Client: My target is the histidine biosynthesis bifunctional protein HisIE from Actinomycetes, possibly just one domain: MSFSLDEVAFDGSGLVPVIVQDVKTKTVLMLGYANKQTLQETIELGQLVFFSRSRNSRWHKGETSGNFLQLEEISFDCDRDSVLALVTPLGPTCHQGSDSCFGDH

My starting minibinder is: NALDALLNRLAGVKSPRERRRAKRIARRILRILNRRMERVNAIYRRLLRRVKQGSPAFERIQQAFIRITAPIWKHRFQARQIIRQ

Predicted starting complex, target first:
């Protein structure tokens, strides 16, 4: 199934939730939000680029720490209103040093 | 480049026999690109450990990594699309 940005059902704020999962361990690493532009950039770079609601701005995950989330696969759910990104993390996902923002599992 | 042209041709085949051959070639391409990505990732991790976060060297390593891996990702994505057709 090919992924197409035009099929994504963005919410009323122009955002879509993105679930990030380690491709090898299947651990859910984090939840982020993307708009159409940051999701397009994610697909072009092969790394997760989010939209930060609190900063109202683009956020390329890992741009400061070097701990990029390298995209392996990307898909949407059956209603196209959420995105699953399977990734290889290049370091700890959370800035506190843990692998997952939901704690180590 | 030659890999772009090959992947585009494989994506356009129509007959069931041609599709089966295209999928086999795409799986081989995907294995090669996955191994290349693993090597680039390993080098990146080793180099990054040796430099201070925020230094000019750290930033150069990051920018090189992005530039090297983006086209590898695009070809991997194309190969997966062929495999799934």
């Amino acid at each position: 199934m090919s992924f197409s940005l035009d099929e994504v059902a963005f919410d009323g704020s122009g955002l879509v939730p993105v679930i990030v999962q380690d491709v090898k361990t299947k651990t859910v690493l984090m939840l982020g939000y993307a708009n159409k532009q940051t999701l397009q950039e994610t697909i072009e770079l092969g790394q997760l680029v989010f939209f930060s609601r609190s900063r109202n701005s683009r956020w390329h995950k890992g741009e400061t720490s070097g701990n990029f989330l390298q995209l392996e696969e990307i898909s949407f759910d059956c209603d196209r209103d959420s995105v699953l990104a399977l990734v290889t993390p290049l370091g700890p996902t959370c800035h506190q040093g843990s692998d997952s923002c939901f704690g180590d599992h | 480049n030659a890999l772009d042209a090959l992947l585009n041709r494989l994506a356009g085949v129509k007959s069931p026999r041609e599709r089966r051959r295209a999928k086999r070639i795409a799986r081989r391409i995907l294995r090669i690109l996955n191994r290349r990505m693993e090597r680039v990732n390993a080098i990146y991790r080793r180099l990054l450990r040796r430099v201070k976060q925020g230094s000019p060297a750290f930033e150069r390593i990051q920018q090189a990594f992005i530039r090297i891996t983006a086209p590898i990702w695009k070809h991997r994505f194309q190969a997966r699309q062929i495999i799934r057709q």

Where does it sit?

Consultant: Its second and third helices cover target Phe68, Leu90 and the loop around Gly66. The third continues past the target's acidic Glu72 and Glu73 toward its N-terminus. All structures and outcomes here are computed, with no measurements behind them.

Client: Binder Ile66 rests on target Phe68, while binder Arg80 forms a salt bridge with target Glu72, bonds to its backbone and touches Glu73. Is I66E with R80S deleterious to binding?

Consultant: Yes, it is predicted to be severely deleterious. Glu66 only grazes the target, and Ser80 has no lasting contact. A charge beside an aromatic ring may be costly, as may losing the backbone bond, but the effects are inseparable here. The start remains our working design.

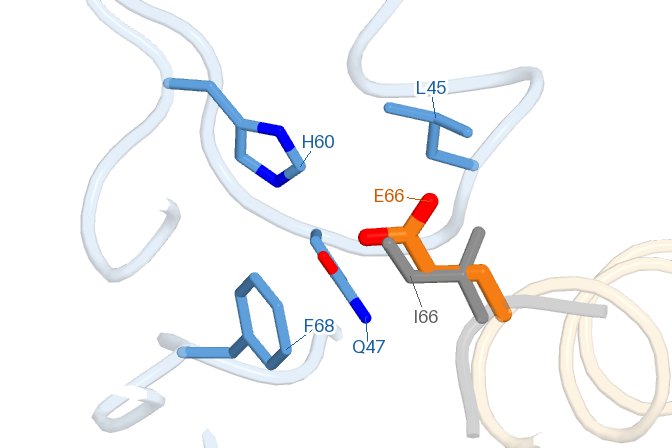
I66E near target Gln47, His60 and Phe68, with the old side chain gray, the new orange and target residues blue. Throughout, dashed lines are the polar contacts of just the one model drawn; the discussion ignores those that don't recur across predictions.

Client: Binder Thr69 brushes target Gln47 and Gln70, and binder Ala70 meets target Leu45. Would the T69S, A70L variant hurt the grip?

Consultant: Yes, predicted binding weakens greatly. No reliable bound arrangement emerges, so there are no contacts to interpret. Leucine might fit poorly, but either substitution could be responsible.

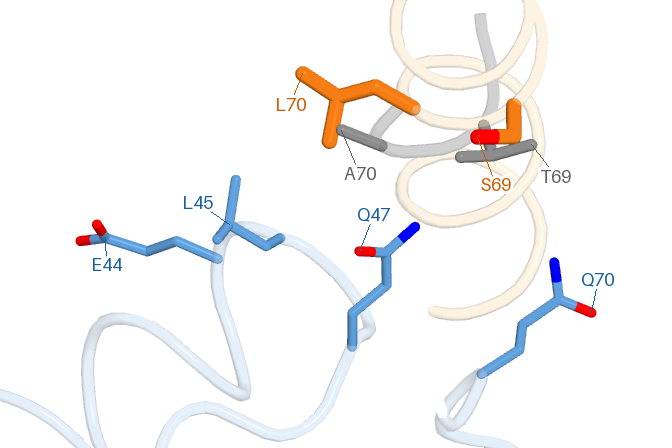
A70L and T69S with target Glu44, Leu45, Gln47 and Gln70.

Client: Binder Gln62 hydrogen-bonds to the target backbone at Gly62 and Glu63, and binder Arg84 pairs with target Glu73. Is the interaction likely to be reinforced by Q62H with R84L?

Consultant: No, the prediction has it badly undermined. His62 lies against target Glu63 and Phe68, and Leu84 against target Met1. The polar links disappear, though that alone may not explain so large a drop.

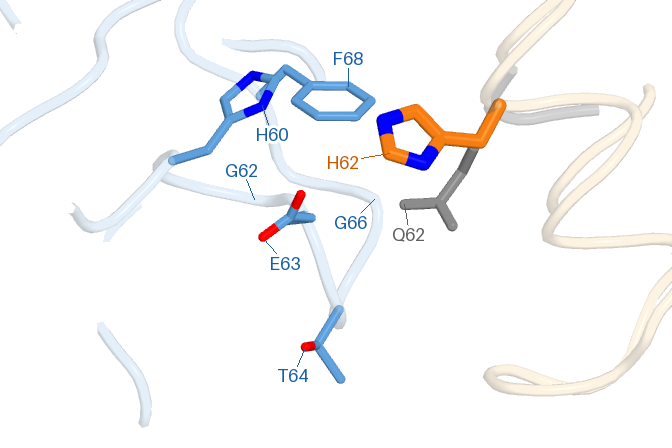
Q62H with target Gly62, Glu63 and Phe68.

Client: Binder Phe58 leans on target Ser65, and binder Ala70 on target Leu45. Does F58I with A70R favour or disfavour binding?

Consultant: Neither, as modelled. Ile58 loses steady contact, and Arg70 skims target Glu44 and Leu45, suggesting that neither original contact is essential. The working design stays.

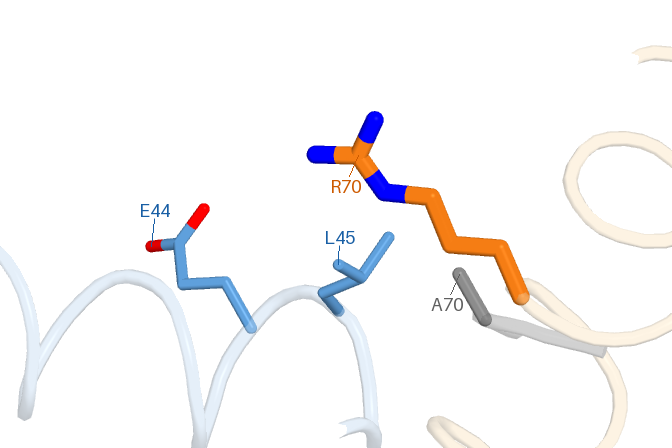
A70R beside target Glu44 and Leu45.

Client: Give a verdict on A70S with R84H, which alters that Leu45 contact and the salt bridge to target Glu73: tighter, looser or the same?

Consultant: The same, by prediction, so neither is kept. Ser70 bonds to the backbone of target Glu44, and His84 makes a backbone-to-backbone bond with target Met1. These may offset what is lost.

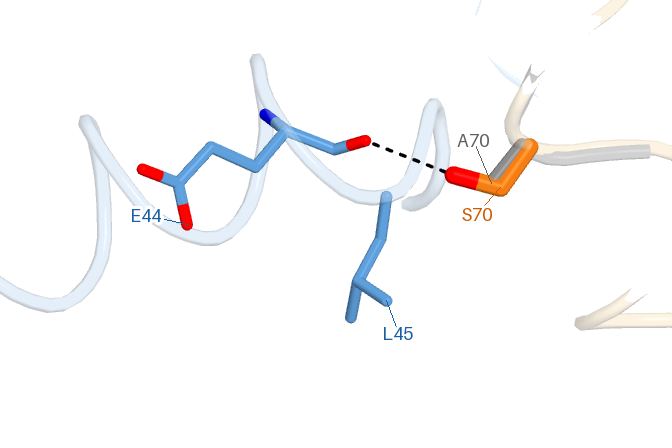
A70S beside target Glu44 and Leu45.

Client: Binder Arg45, on the second helix, bonds to the backbone of target Pro89 and touches Leu90. Would I regret ordering R45K?

Consultant: Not really; expected binding is unchanged. Lys45 keeps the Leu90 contact without the hydrogen bond, so that bond seems dispensable. We still work from the starting sequence.

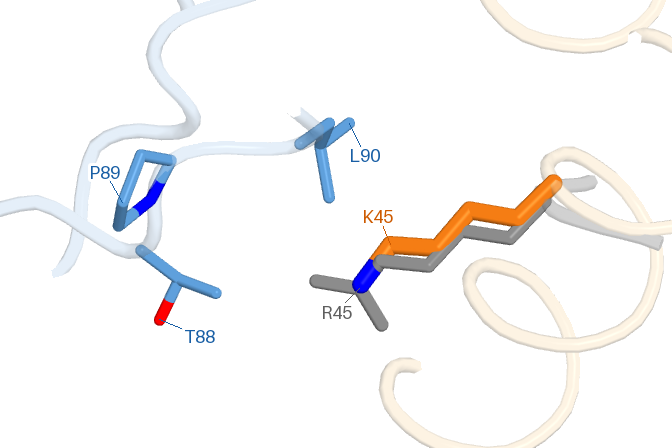
R45K with target Thr88, Pro89 and Leu90.

Client: Binder Leu48 touches target Gly66, and binder Arg80 holds target Glu72 by both charge and backbone. Is L48I with R80Q deleterious?

Consultant: No, it is predicted to be advantageous, and both enter the working design. Ile48 has no stable contact, while Gln80 keeps the backbone bond without the salt bridge. Nearby, binder Phe77 gains target Ile43, and binder Gln81 and Arg84 bond to the target backbone at Phe3 and Met1. The helix end may seat better, though neither substitution can take sole credit.

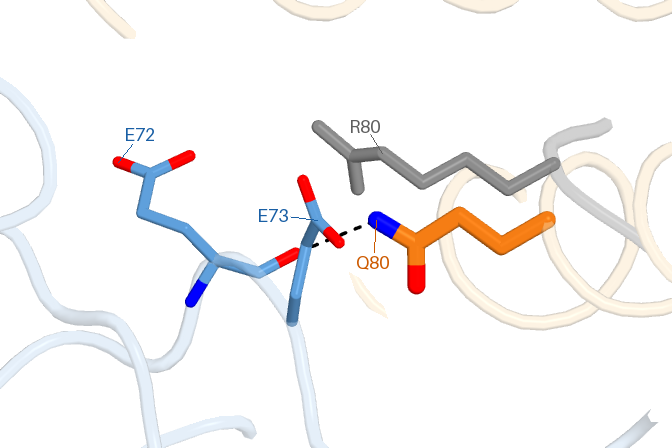
R80Q with target Glu72 and Glu73.

Client: Binder Phe65 lies against target Phe68 and Leu90, and binder Gln80 has that backbone bond. Would F65H with Q80A hurt the grip?

Consultant: Yes, modelled binding weakens, so both are dropped. His65 makes only glancing contacts, Ala80 holds nothing, and binder Gln81 loses its bond to target Phe3. A polar ring probably suits this greasy patch poorly, and alanine's side chain cannot hydrogen-bond.

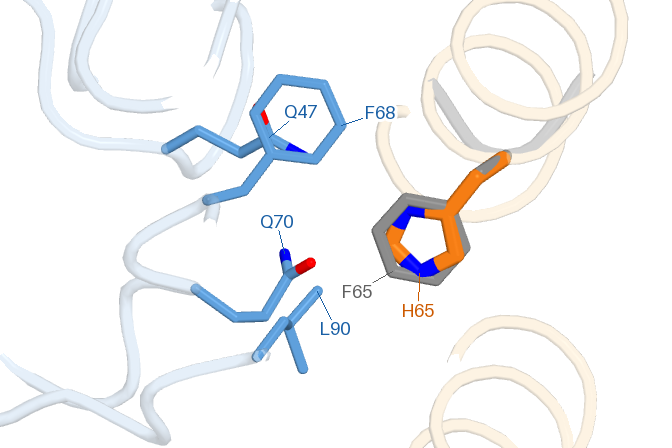
F65H among target Gln47, Phe68, Gln70 and Leu90.

Client: Take Phe65 on that patch again, plus binder Arg76, which pairs with target Glu72. Is F65V with R76K likely to reinforce the interaction?

Consultant: Yes, reinforcement is predicted, and both carry forward. Val65 still touches target Phe68, and Lys76 preserves the salt bridge. Binder Trp73 adds target Glu73, and binder Phe77 adds target Phe3. Smaller side chains of similar chemistry may let the helix settle, but their separate contributions are unknown.

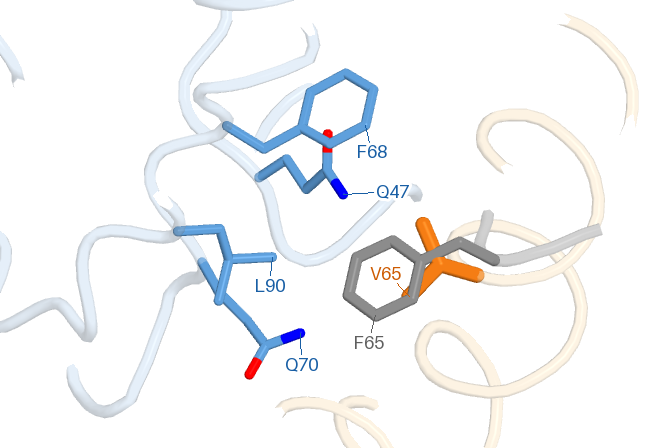
F65V among target Gln47, Phe68, Gln70 and Leu90.

Client: Binder Asn41 bonds to target Gln70 and touches Leu90; binder Ile66 rests on target Phe68. Does N41L with I66S favour binding or disfavour it?

Consultant: It does neither in the prediction, and isn't adopted. Leu41 nestles against target Gln70, Thr88 and Leu90, while Ser66 bonds to target Gln47. One trades a hydrogen bond for packing and the other does the reverse, perhaps cancelling out.

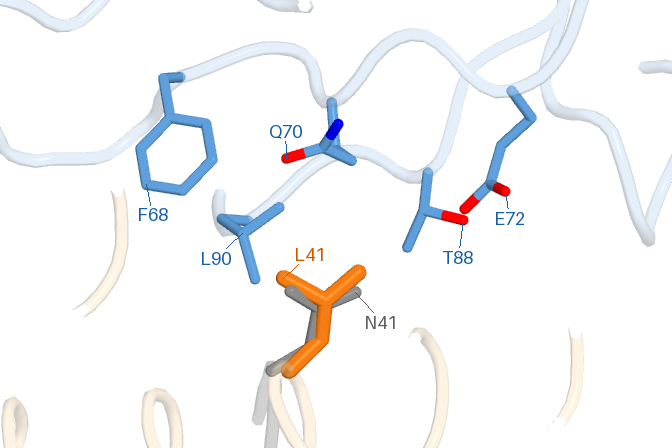
N41L with target Gln70, Thr88 and Leu90.

Client: Binder Asn34 grazes target Glu72. Binder Arg84 now touches target Met1 and Ser2, pairs with Glu73 and bonds to Ile74's backbone. Is N34S with R84A tighter, looser or the same?

Consultant: The same, as computed, so the working design stands. Ser34 is out of regular contact, and Ala84 retains only target Met1 and Ser2. The arginine's polar links apparently add little overall, possibly because water competes for them.

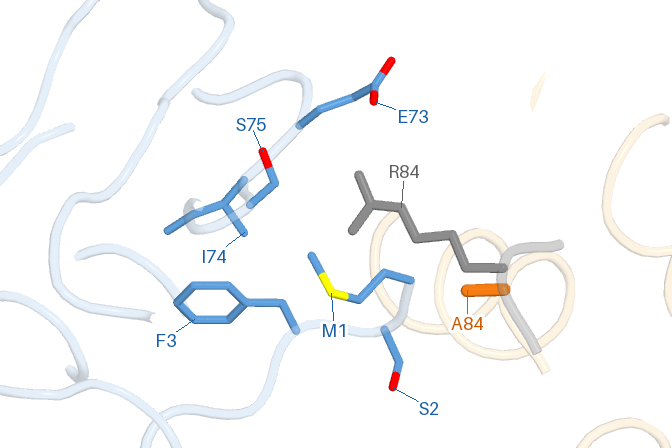
R84A with target Met1, Ser2, Glu73 and Ile74.

Client: Binder Gln81 touches target Ser2 and bonds to Phe3's backbone. Is Q81N something I'd regret ordering?

Consultant: Not really; predicted binding holds steady. Asn81 keeps both contacts and adds a backbone hydrogen bond with target Ser2. Either amide seems to serve, and glutamine stays.

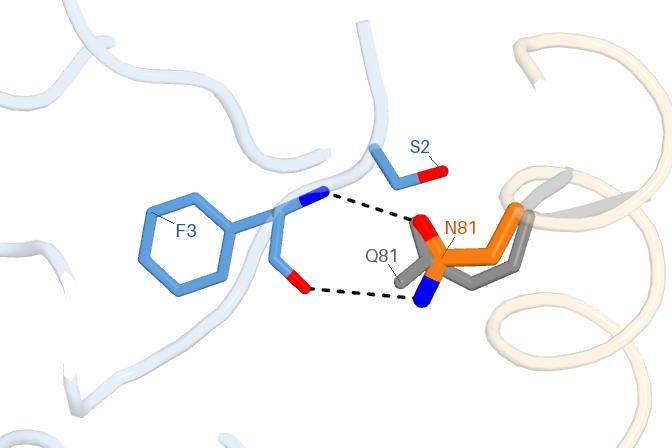
Q81N beside target Ser2 and Phe3.

Client: Binder Gln62 bonds to the target backbone at Gly62 and Glu63 and touches Gly66 and Phe68. Is Q62V deleterious?

Consultant: No, it is predicted to be neutral, and isn't retained. Val62 keeps only the contact with target Phe68. Those loop hydrogen bonds may barely repay the cost of shedding water.

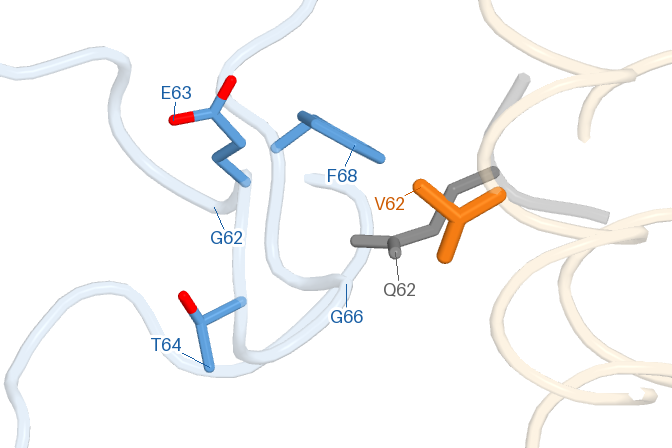
Q62V with target Gly62, Glu63, Gly66 and Phe68.

Client: Binder Glu38 only just reaches target Lys24. Would the E38L variant hurt the grip?

Consultant: No, binding is expected to stay level. Leu38 finds no consistent partner, which suggests a peripheral position. We keep glutamate.

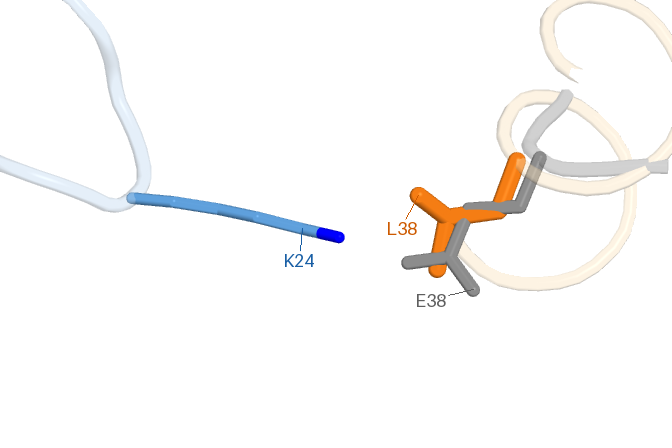
E38L near target Lys24.

Client: In the current working design, Arg45 just bonds to the backbone of target Pro89. Is R45K likely to reinforce the interaction here?

Consultant: Yes, the modelled interaction strengthens, and lysine joins the working design. Lys45 lies on target Leu90, and binder Thr69 bonds to target Gln70. That bond also appears in neutral variants, so the contacts don't fully explain the gain. Since R45K is neutral in the starting design, its value seems to depend on the other substitutions.

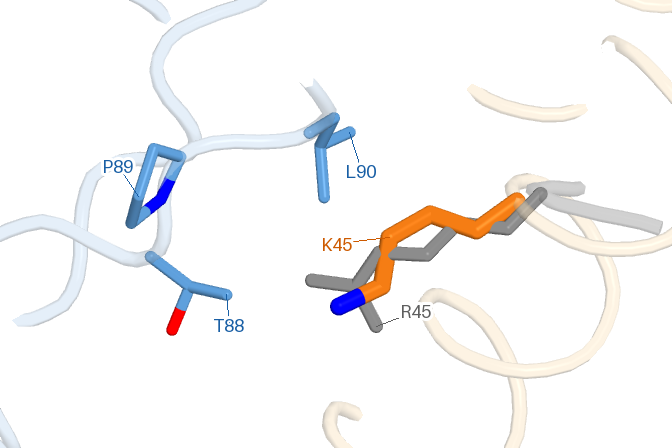
R45K with target Thr88, Pro89 and Leu90.

Client: Binder Phe58 covers target Ser65 and Gly66, while binder Ala70 now only brushes target Glu44 and Leu45. Does F58R with A70S favour or disfavour binding?

Consultant: Neither, by prediction, so they are left out. Arg58 bonds to the target backbone at Ser65, and Ser70 at Glu44 and Leu45. These bonds probably just replace comparable ones with water.

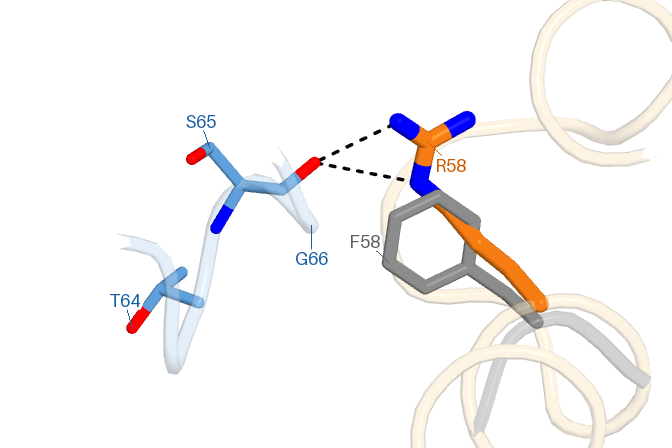
F58R with target Thr64, Ser65 and Gly66.

Client: Binder Tyr44 bonds to target Gly66's backbone and rests on Phe68 and Leu90. Binder Phe77 sits against target Phe3, Ile43 and Ile74. What is your verdict on Y44F with F77L?

Consultant: Much looser, as predicted, so both are rejected. Phe44 loses stable contact altogether, and Leu77 scarcely reaches target Ile43 and Ile74. The tyrosine hydroxyl may hold its ring in place, and leucine may be too small for the other patch; either could drive the loss.

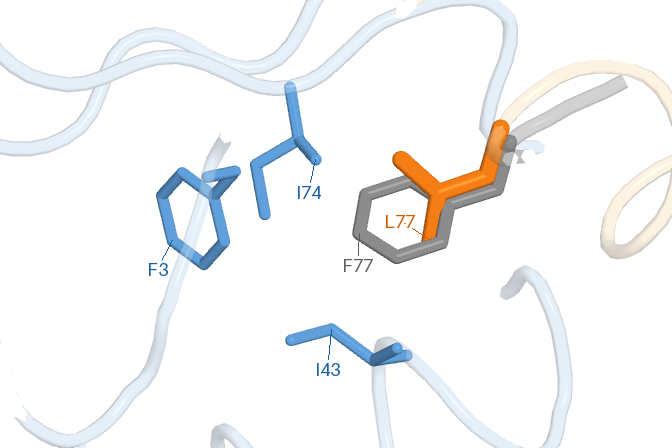
F77L with target Phe3, Ile43 and Ile74.

Client: Which design is best overall?

Consultant: The one carrying R45K, L48I, F65V, R76K and R80Q, which has a confidently modelled interface and is predicted to bind far better than the start: NALDALLNRLAGVKSPRERRRAKRIARRILRILNRRMERVNAIYKRLIRRVKQGSPAFERIQQAVIRITAPIWKHKFQAQQIIRQ

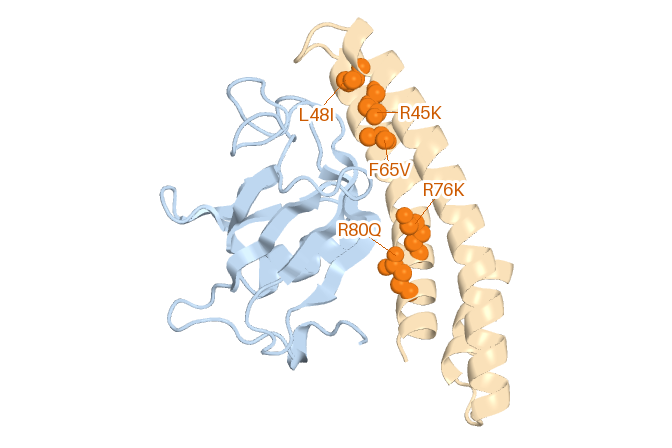
The final complex, with the target pale blue, the binder pale orange and the substituted side chains as orange spheres.

Client: So what does this target want from a binder?

Consultant: The predictions favour covering two hydrophobic patches. Target Phe68 and Leu90 take binder Tyr44, with Lys45, Val65 and Ile66 around it. Target Phe3, Ile43 and Ile74 take the aromatic binder Phe77, beside Trp73, which has broad contacts but no variant testing it. At target Glu72, the favoured binder has a positive Lys76 for the charge and Gln80 donating a hydrogen bond to the backbone, while an amide at binder position 81 meets the target's N-terminal backbone.

Binder positions 38, 58, 62, 70 and 84 tolerate some changes, and extra hydrogen bonds alone promise little. The predictions argue against losing the Tyr44 hydroxyl together with the Phe77 ring. They also disfavour binder Glu66 or His65 combined with a shortened residue 80, T69S with A70L, and Q62H with R84L. Each warning applies to the pair, since none of those substitutions appears alone.